Antibody Fv variants against bacterial PRTRC system protein C

The starting design is an antibody Fv that sits across a helix of bacterial PRTRC system protein C and reaches a neighboring strand and loop. All structures and effects on binding described here are computed estimates, and none has been tested by experiment.

Target sequence: MARIFVYDGREHPDPDPSLSVEEVKATFANFFPEVATAEVRTTQRGEDTIHEFVRRVGTKGQGG

Starting design: VH: QVQLVQSGAEVKKPGSSVKVSCKASGGTFRSYNYHWVRQAPGQGLEWMGIIVIKLDMEYYNQRFKGRVTITADESTSTAYMELSSLRSEDTAVYYCARSPFKYRSGPAMQVWGQGTLVTVSS VL: DIVMTQTPLSLSVTPGQPASISCRSSQSLVNFLGNTGLHWYLQKPGQSPQLLIYEASNRASGVPDRFSGSGSGTDFTLKISRVEAEDVGVYYCMQAIQAPLTFGQGTKLEIK

Co-folded model of the target and the binder:
Amino acid sequence: MARIFVYDGREHPDPDPSLSVEEVKATFANFFPEVATAEVRTTQRGEDTIHEFVRRVGTKGQGG
Amino acid sequence: QVQLVQSGAEVKKPGSSVKVSCKASGGTFRSYNYHWVRQAPGQGLEWMGIIVIKLDMEYYNQRFKGRVTITADESTSTAYMELSSLRSEDTAVYYCARSPFKYRSGPAMQVWGQGTLVTVSS
Amino acid sequence: DIVMTQTPLSLSVTPGQPASISCRSSQSLVNFLGNTGLHWYLQKPGQSPQLLIYEASNRASGVPDRFSGSGSGTDFTLKISRVEAEDVGVYYCMQAIQAPLTFGQGTKLEIK
């Protein structure tokens, strides 16, 4: 059973199984600030768990 | 001892490309993120981008997006930076630096390479 | 991009006297986990930069205790209690909470 992280249509491996999903999200937010407020969408793909960071619709063009 | 050893100085013509290597020793190569930072003569430091090996992820400063490619070869413990479409303004010393993957407050570049002078002249 | 502004841009100090460098950011450097992403580097003449202070106030390994960092939010200070000849060089603050990572302009410290 593995975790896979998805942002902007790209899959990323689990960087560290000891990190919570929120800690991985914080790492992504370091490079993609919009991830800080992203929704985490979790699904199953076989034995793998998929965590997708999904940009909130109402925030684009409103960040200022 | 932890070291980042960069390739030697290069002289390039405008319009060409340069690829600088950064060989890491000490510690586990993929446990660190590798940054590239440049410094034009007499100027300050400018961050170019990063490779996060554990996430299979690269991020480039938008000022260089389209011209910069950062890669890593785990089998040789070497990071690379390639800058294309060189201009005279790209004349600078190019540093690689590394930060630990897990860093609560964002990356601190703990170890720096010796720098590689790239001179772009016609 | 987060803009980092250092003052002064140059500093000439008599050996043994204190020095103080200010760094101000265009937005808070506290991330959503509550950690501060402000680091200081020293570049000695002819050398690569070296990490001096991380997370605003923690000295990196091997850094003498005459160096201290302080501040929070957007306003940060690096202090040298008694400047020595080996302290000459250019000091940079850098924010690391949001890519692109951005440096201040640098503060050149000289001995007079």

Binder residues carry the prefix H: or L: for the heavy or light chain, and target residues have no prefix. Numbering is sequential along each chain and follows no antibody scheme.

On the target helix, F31 is surrounded by H:I50, H:V52, H:M57 and H:Y59 of CDR-H2 and by L:A99 of CDR-L3. The adjacent N30 forms hydrogen bonds with the CDR-L3 backbone. CDR-H2 also runs along the target strand, with backbone hydrogen bonds to R10 and H12 and salt bridges to R10. CDR-H3 rests against P15, L19 and T27, while CDR-L1 covers A26 and A36.

1. The first candidate changes G to Y at position L:37 in CDR-L1 and L to F at position L:101 in CDR-L3. Neither original residue touches the target consistently. The candidate is a better predicted binder than the start, and both replacements are carried forward. L:F101 now lies against F31, and L:Y37 brushes N30. The larger rings probably fill space beside the helix, although their contributions are not separated here.

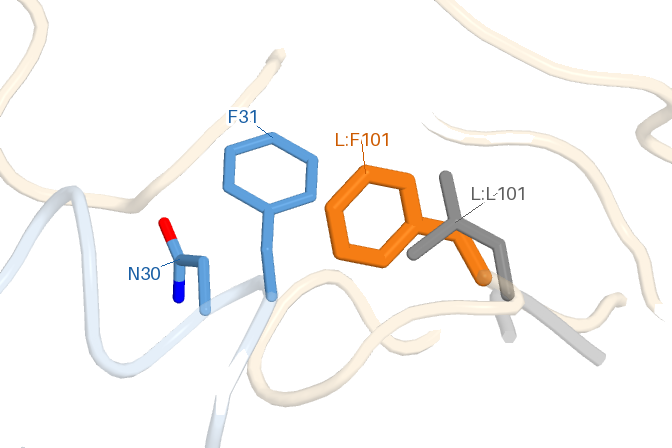
L to F at position L:101 beside target N30 and F31, with the old side chain in gray, the new one in orange and target residues in blue. Each close-up shows one of several predicted models, with close polar atoms joined by dashes; only those that persist from model to model count as bonds in the text.

2. The next replacements are L to D at position H:55 in CDR-H2 and N to A at position L:31 in CDR-L1. H:L55 contacts P15 and F28 and makes a backbone hydrogen bond to H12, whereas L:N31 only grazes A26. The calculation strongly disfavors this pair relative to the best design so far. H:D55 keeps the backbone bond and adds a hydrogen bond to T27 but loses the nonpolar contacts, and L:A31 has no stable partner. Placing a charge where leucine covers hydrophobic surface is a likely cost, one that polar contacts gained elsewhere with R10 and E23 do not appear to repay.

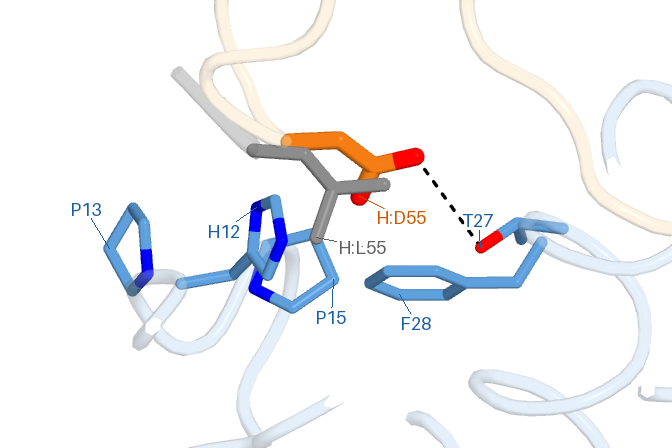
L to D at position H:55, with target H12, P13, P15, T27 and F28.

3. In CDR-H3, R to L at position H:104 accompanies P to D at position H:107. The arginine forms a salt bridge with E23, and the proline lightly touches N30. Predicted binding is essentially unchanged, so neither replacement is kept. H:L104 does not engage the target, and H:D107 only skims N30 and F31. The lost salt bridge seems to contribute little, unless the two changes offset each other.

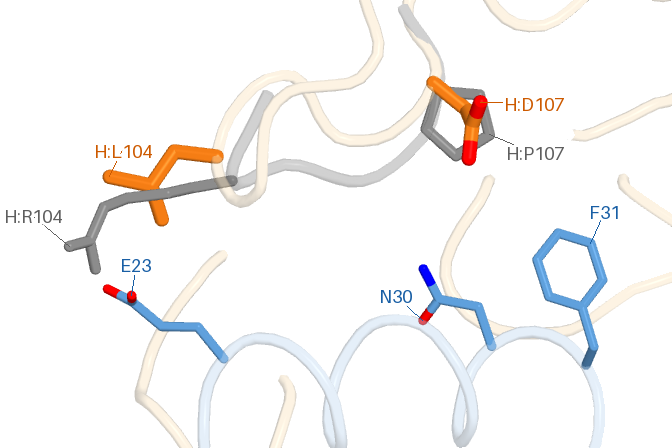
R to L at position H:104 and P to D at position H:107, with target E23, N30 and F31.

4. This candidate combines K to L at position H:54 in CDR-H2 with F to W at position H:101 in CDR-H3. H:K54 leans on P15 and hydrogen bonds to its backbone, while H:F101 contacts P15, L19 and T27. The result is a poorer predicted binder and is set aside. H:L54 still touches P15 but lacks the hydrogen bond, and H:W101 adds D16 to the earlier contacts. Either the missing bond or an awkward fit of the larger ring could be responsible.

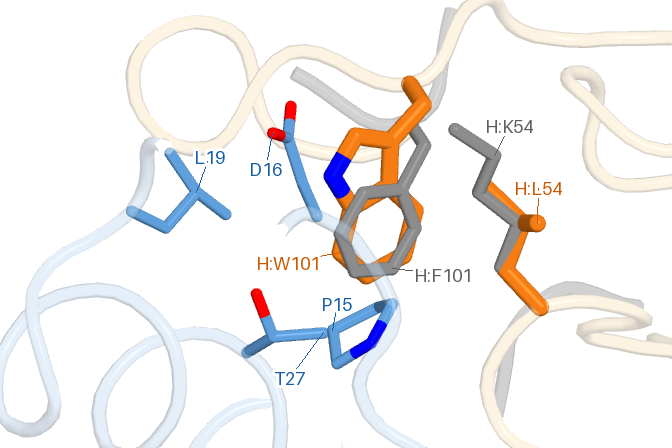
K to L at position H:54 and F to W at position H:101, with target P15, D16, L19 and T27.

5. CDR-H2 receives M to N at position H:57 and Y to L at position H:59. The methionine lies among H12, F31 and F32, and the tyrosine flanks F31. Together the replacements are expected to hurt considerably. H:N57 hydrogen bonds to R10 and retains F32 but leaves H12 and F31, while H:L59 stays on F31. The backbone bond from H:L55 to H12 also disappears. Smaller side chains, one of them polar, probably cover this aromatic patch less well.

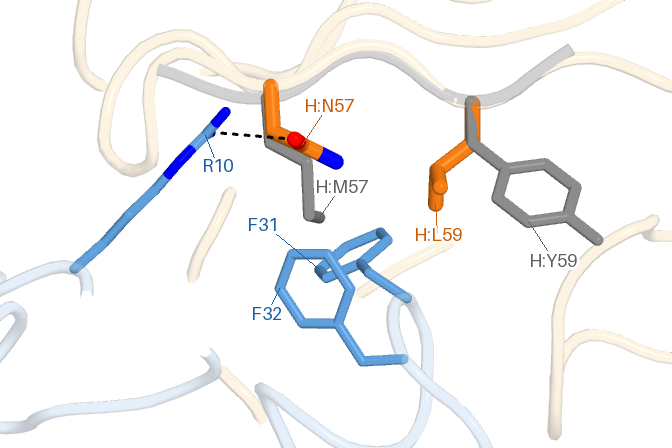
M to N at position H:57 and Y to L at position H:59 near target R10, F31 and F32, with the old binder laid onto the new pose.

6. A single replacement, A to E at position L:96, alters a CDR-L3 residue that makes a backbone hydrogen bond to N30. It is favored by the calculation and joins the best design so far. In this model L:E96 has only a glancing contact with N30 and forms no salt bridge with the target, so the contacts do not explain the gain.

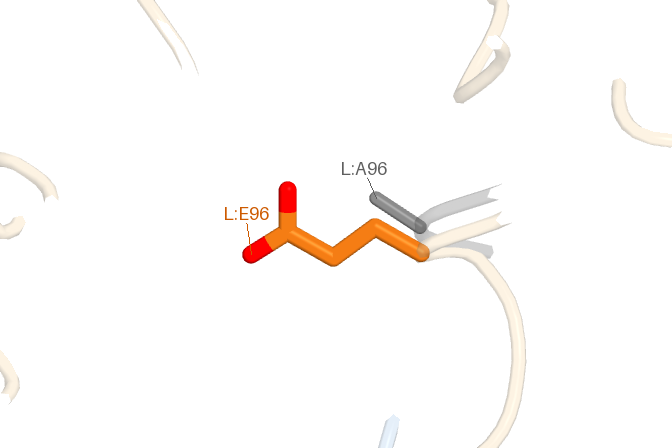
A to E at position L:96, with no target residue close enough to be drawn.

7. I to W at position H:50 in CDR-H2 is paired with I to Y at position L:97 in CDR-L3. H:I50 borders F31, and L:I97 has a backbone hydrogen bond to N30. This candidate is a far poorer predicted binder. It cannot be placed reliably on the target, leaving its new contacts unknown. Tryptophan may crowd the space around F31, but the tyrosine could also be at fault.

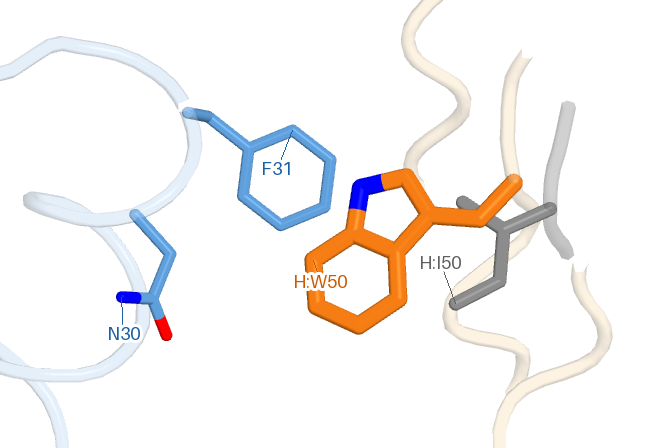
I to W at position H:50, with target N30 and F31.

8. I to L at position L:97 is tried alone, again changing a residue whose backbone bonds to N30. The calculation shows no clear preference, and isoleucine stays. L:L97 preserves the bond, as is plausible for a main-chain interaction when the side chains are so similar. Elsewhere H:K102 gains contacts with D16, S18 and L19, with no net predicted benefit.

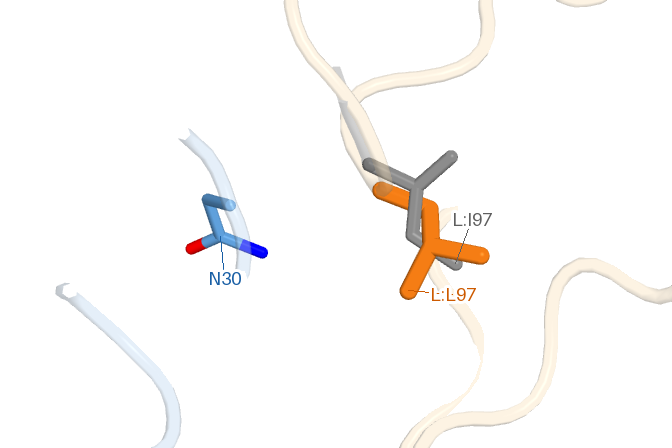
I to L at position L:97, with target N30.

9. The next candidate carries K to A at position H:54 in CDR-H2 and F to I at position L:32 in CDR-L1. In the best design so far, the lysine touches P15 and the phenylalanine spans K25, A26 and A36. The pair is expected neither to help nor to hurt and is not retained. H:A54 still reaches P15, whereas L:I32 makes no lasting contact. Neither the lysine's charge nor this aromatic ring appears essential.

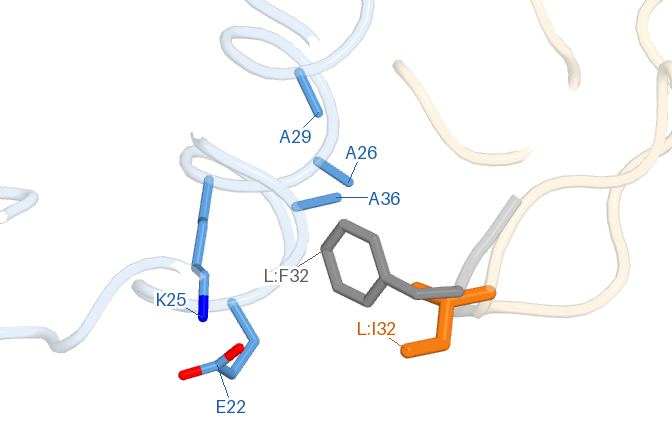
F to I at position L:32, with target E22, K25, A26, A29 and A36.

10. F to P at position L:101 replaces the CDR-L3 ring that sits against F31. The change is disfavored by the calculation, and phenylalanine remains. Proline loses touch with the target, and the contact of H:M57 with F32 and the bond from L:I97 to N30 are among the other losses. This supports a role for the ring beside F31, although proline may also distort the loop.

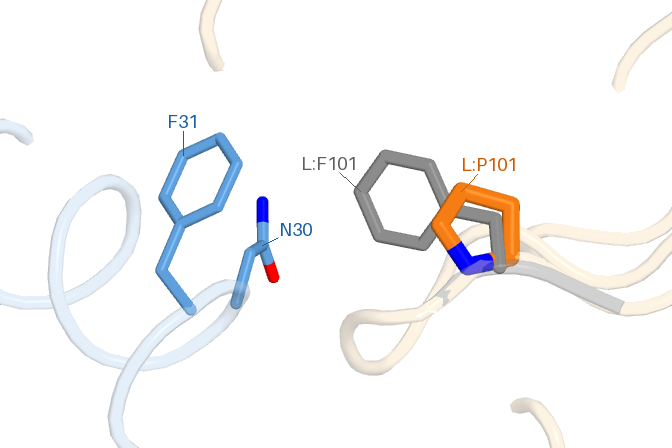
F to P at position L:101, with target N30 and F31.

11. V to F at position H:52 in CDR-H2 comes with L to K at position L:33 in CDR-L1. The valine contacts F31, and the leucine rests on E23 and A26. A much poorer predicted binder results. H:F52 remains on F31 and L:K33 forms a salt bridge with E23, but H:M57 loses F32 and L:F32 loses K25 and A36. The bulky ring may shift the binder, or lysine may be a poor substitute for the nonpolar cover over A26.

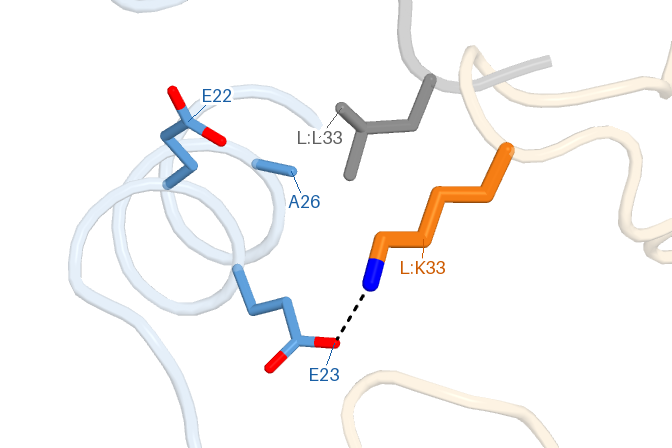
L to K at position L:33, with target E22, E23 and A26.

12. Y to F at position H:59 removes the hydroxyl from a CDR-H2 ring that flanks F31. Predicted binding is comparable to that of the best design so far, which keeps its tyrosine. H:F59 holds the same contact, suggesting that the hydroxyl matters little. H:K102 again picks up D16, S18 and L19 without an evident advantage.

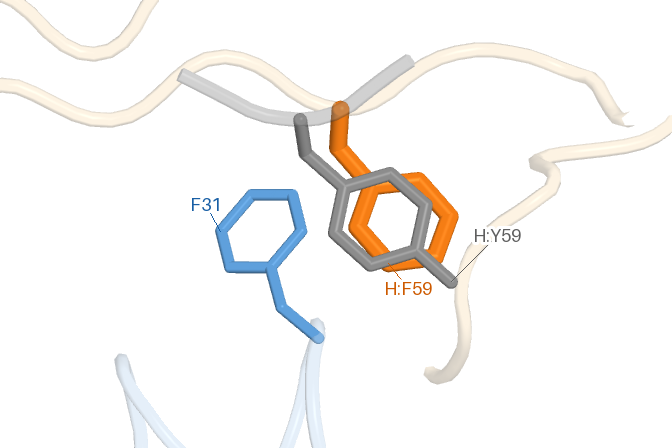
Y to F at position H:59, with target F31.

13. M to N at position H:57 returns, now with Y to F at position H:103 in CDR-H3. The methionine contacts H12, F31 and F32, and the tyrosine lies against E23. This combination is strongly disfavored by the calculation. H:F103 keeps its contact, while H:N57 bonds to R10 and touches H12 but leaves both target phenylalanines. Taken with candidate 5, this points to the loss of methionine as the likely cause, though that replacement is never tested alone.

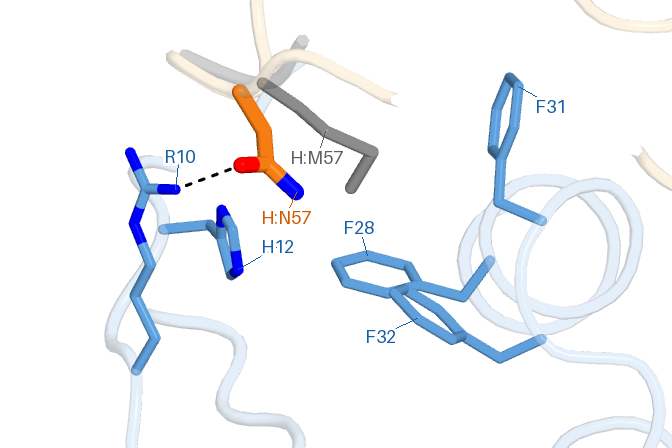
M to N at position H:57, with target R10, H12, F28, F31 and F32.

14. A to D at position L:99 changes a CDR-L3 residue that touches F31 and shares a backbone-to-backbone hydrogen bond with N30. The replacement is expected to hurt greatly. L:D99 keeps neither interaction, and the bond from L:I97 to N30 is lost as well. A larger, charged side chain probably cannot sit this close to F31 and pushes the loop away from the helix.

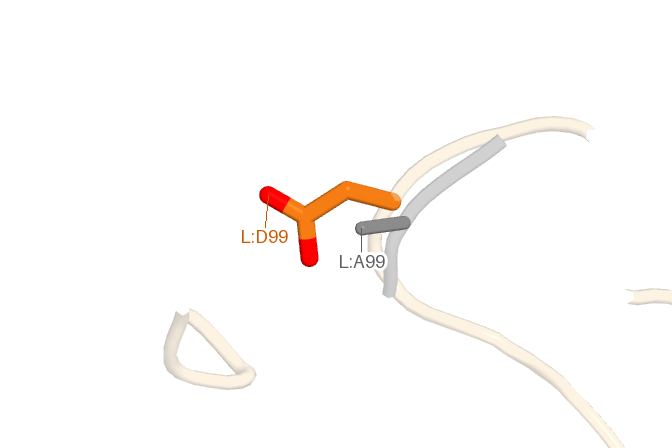
A to D at position L:99, with the old binder laid onto the new pose and no target residue close enough to be drawn.

15. V to I at position H:52 in CDR-H2 is combined with P to F at position H:107 in CDR-H3. The valine borders F31, and the proline has no consistent partner at this stage. The candidate is a better predicted binder and becomes the best design so far. H:I52 stays on F31, and H:F107 reaches both N30 and F31. In addition, L:Y37 settles against N30 and L:E96 makes a backbone hydrogen bond to it. Closer enclosure of these target residues probably explains the gain, which cannot be assigned to either replacement alone.

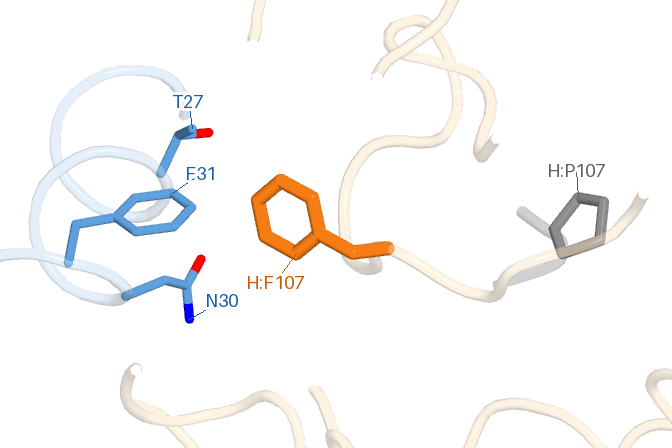
P to F at position H:107 near target T27, N30 and F31, with the old binder laid onto the new pose.

16. D to E at position H:56 lengthens a CDR-H2 side chain. The aspartate touches P13 and holds R10 through both a backbone hydrogen bond and a salt bridge. The calculation rates the two versions about equally, and aspartate is retained. H:E56 keeps the backbone bond and the P13 contact without the salt bridge, suggesting that the charge pair is dispensable.

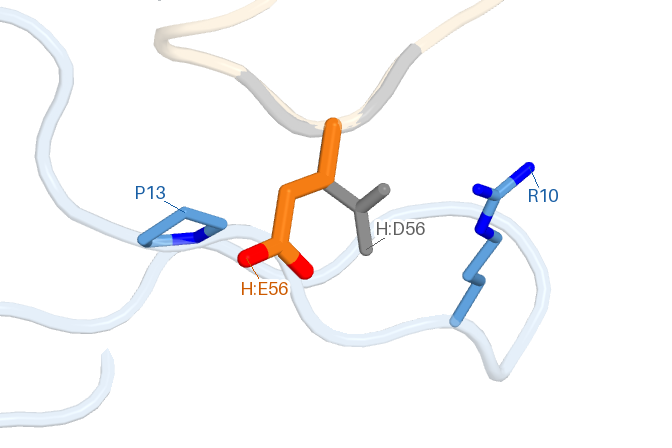
D to E at position H:56, with target R10 and P13.

17. K to N at position H:102 in CDR-H3 accompanies I to V at position L:97 in CDR-L3. The lysine has no persistent target contact in the best design so far, and the isoleucine bonds to N30 through its backbone. Little change in binding is expected, and the pair is not adopted. H:N102 is likewise unengaged and L:V97 keeps the bond, so both positions appear to tolerate these side chains.

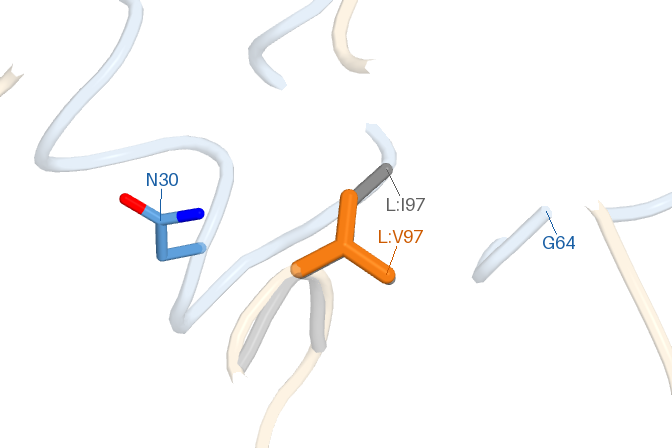
I to V at position L:97, with target N30 and G64.

The best design overall is candidate 15: VH: QVQLVQSGAEVKKPGSSVKVSCKASGGTFRSYNYHWVRQAPGQGLEWMGIIIIKLDMEYYNQRFKGRVTITADESTSTAYMELSSLRSEDTAVYYCARSPFKYRSGFAMQVWGQGTLVTVSS VL: DIVMTQTPLSLSVTPGQPASISCRSSQSLVNFLGNTYLHWYLQKPGQSPQLLIYEASNRASGVPDRFSGSGSGTDFTLKISRVEAEDVGVYYCMQEIQAPFTFGQGTKLEIK

It differs from the start by V to I at position H:52, P to F at position H:107, G to Y at position L:37, A to E at position L:96 and L to F at position L:101. It is a far better predicted binder than the starting design, and its interface is modeled with confidence.

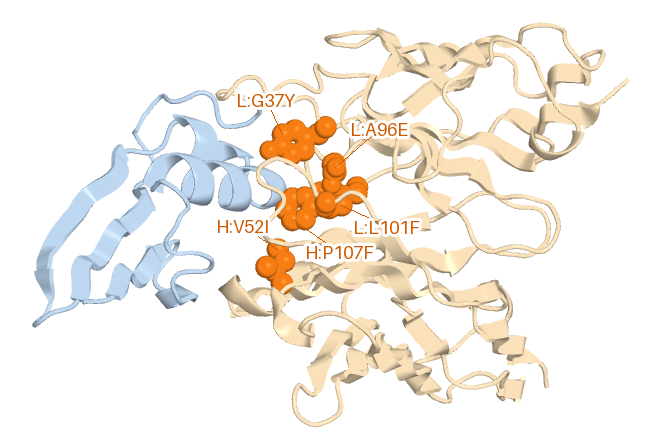
The whole final complex, with the target in pale blue, the binder in pale orange and side chains that differ from the start as orange spheres.

Against this target, the predictions favor a close nonpolar enclosure of F31 together with backbone hydrogen bonds to N30. The favored arrangement has aliphatic side chains at H:50 and H:52, methionine at H:57, aromatic rings at H:59, H:107, L:37 and L:101, and a small alanine at L:99. Leucine at H:55 extends the nonpolar cover to P15 and F28, while the CDR-H2 backbone holds R10 and H12. Glutamate is preferred to alanine at L:96 for reasons the contacts leave unclear, and conservative replacements at H:56, H:59 and L:97 are tolerated.

The predictions disfavor aspartate at L:99 and proline at L:101. On the less direct evidence of paired replacements, they also argue against polar side chains at H:55 and H:57 and large rings at H:50 and H:52. Added bulk fares best where a position near N30 and F31 does not yet reach the target, and new salt bridges or side-chain hydrogen bonds are not predicted to make up for lost nonpolar packing.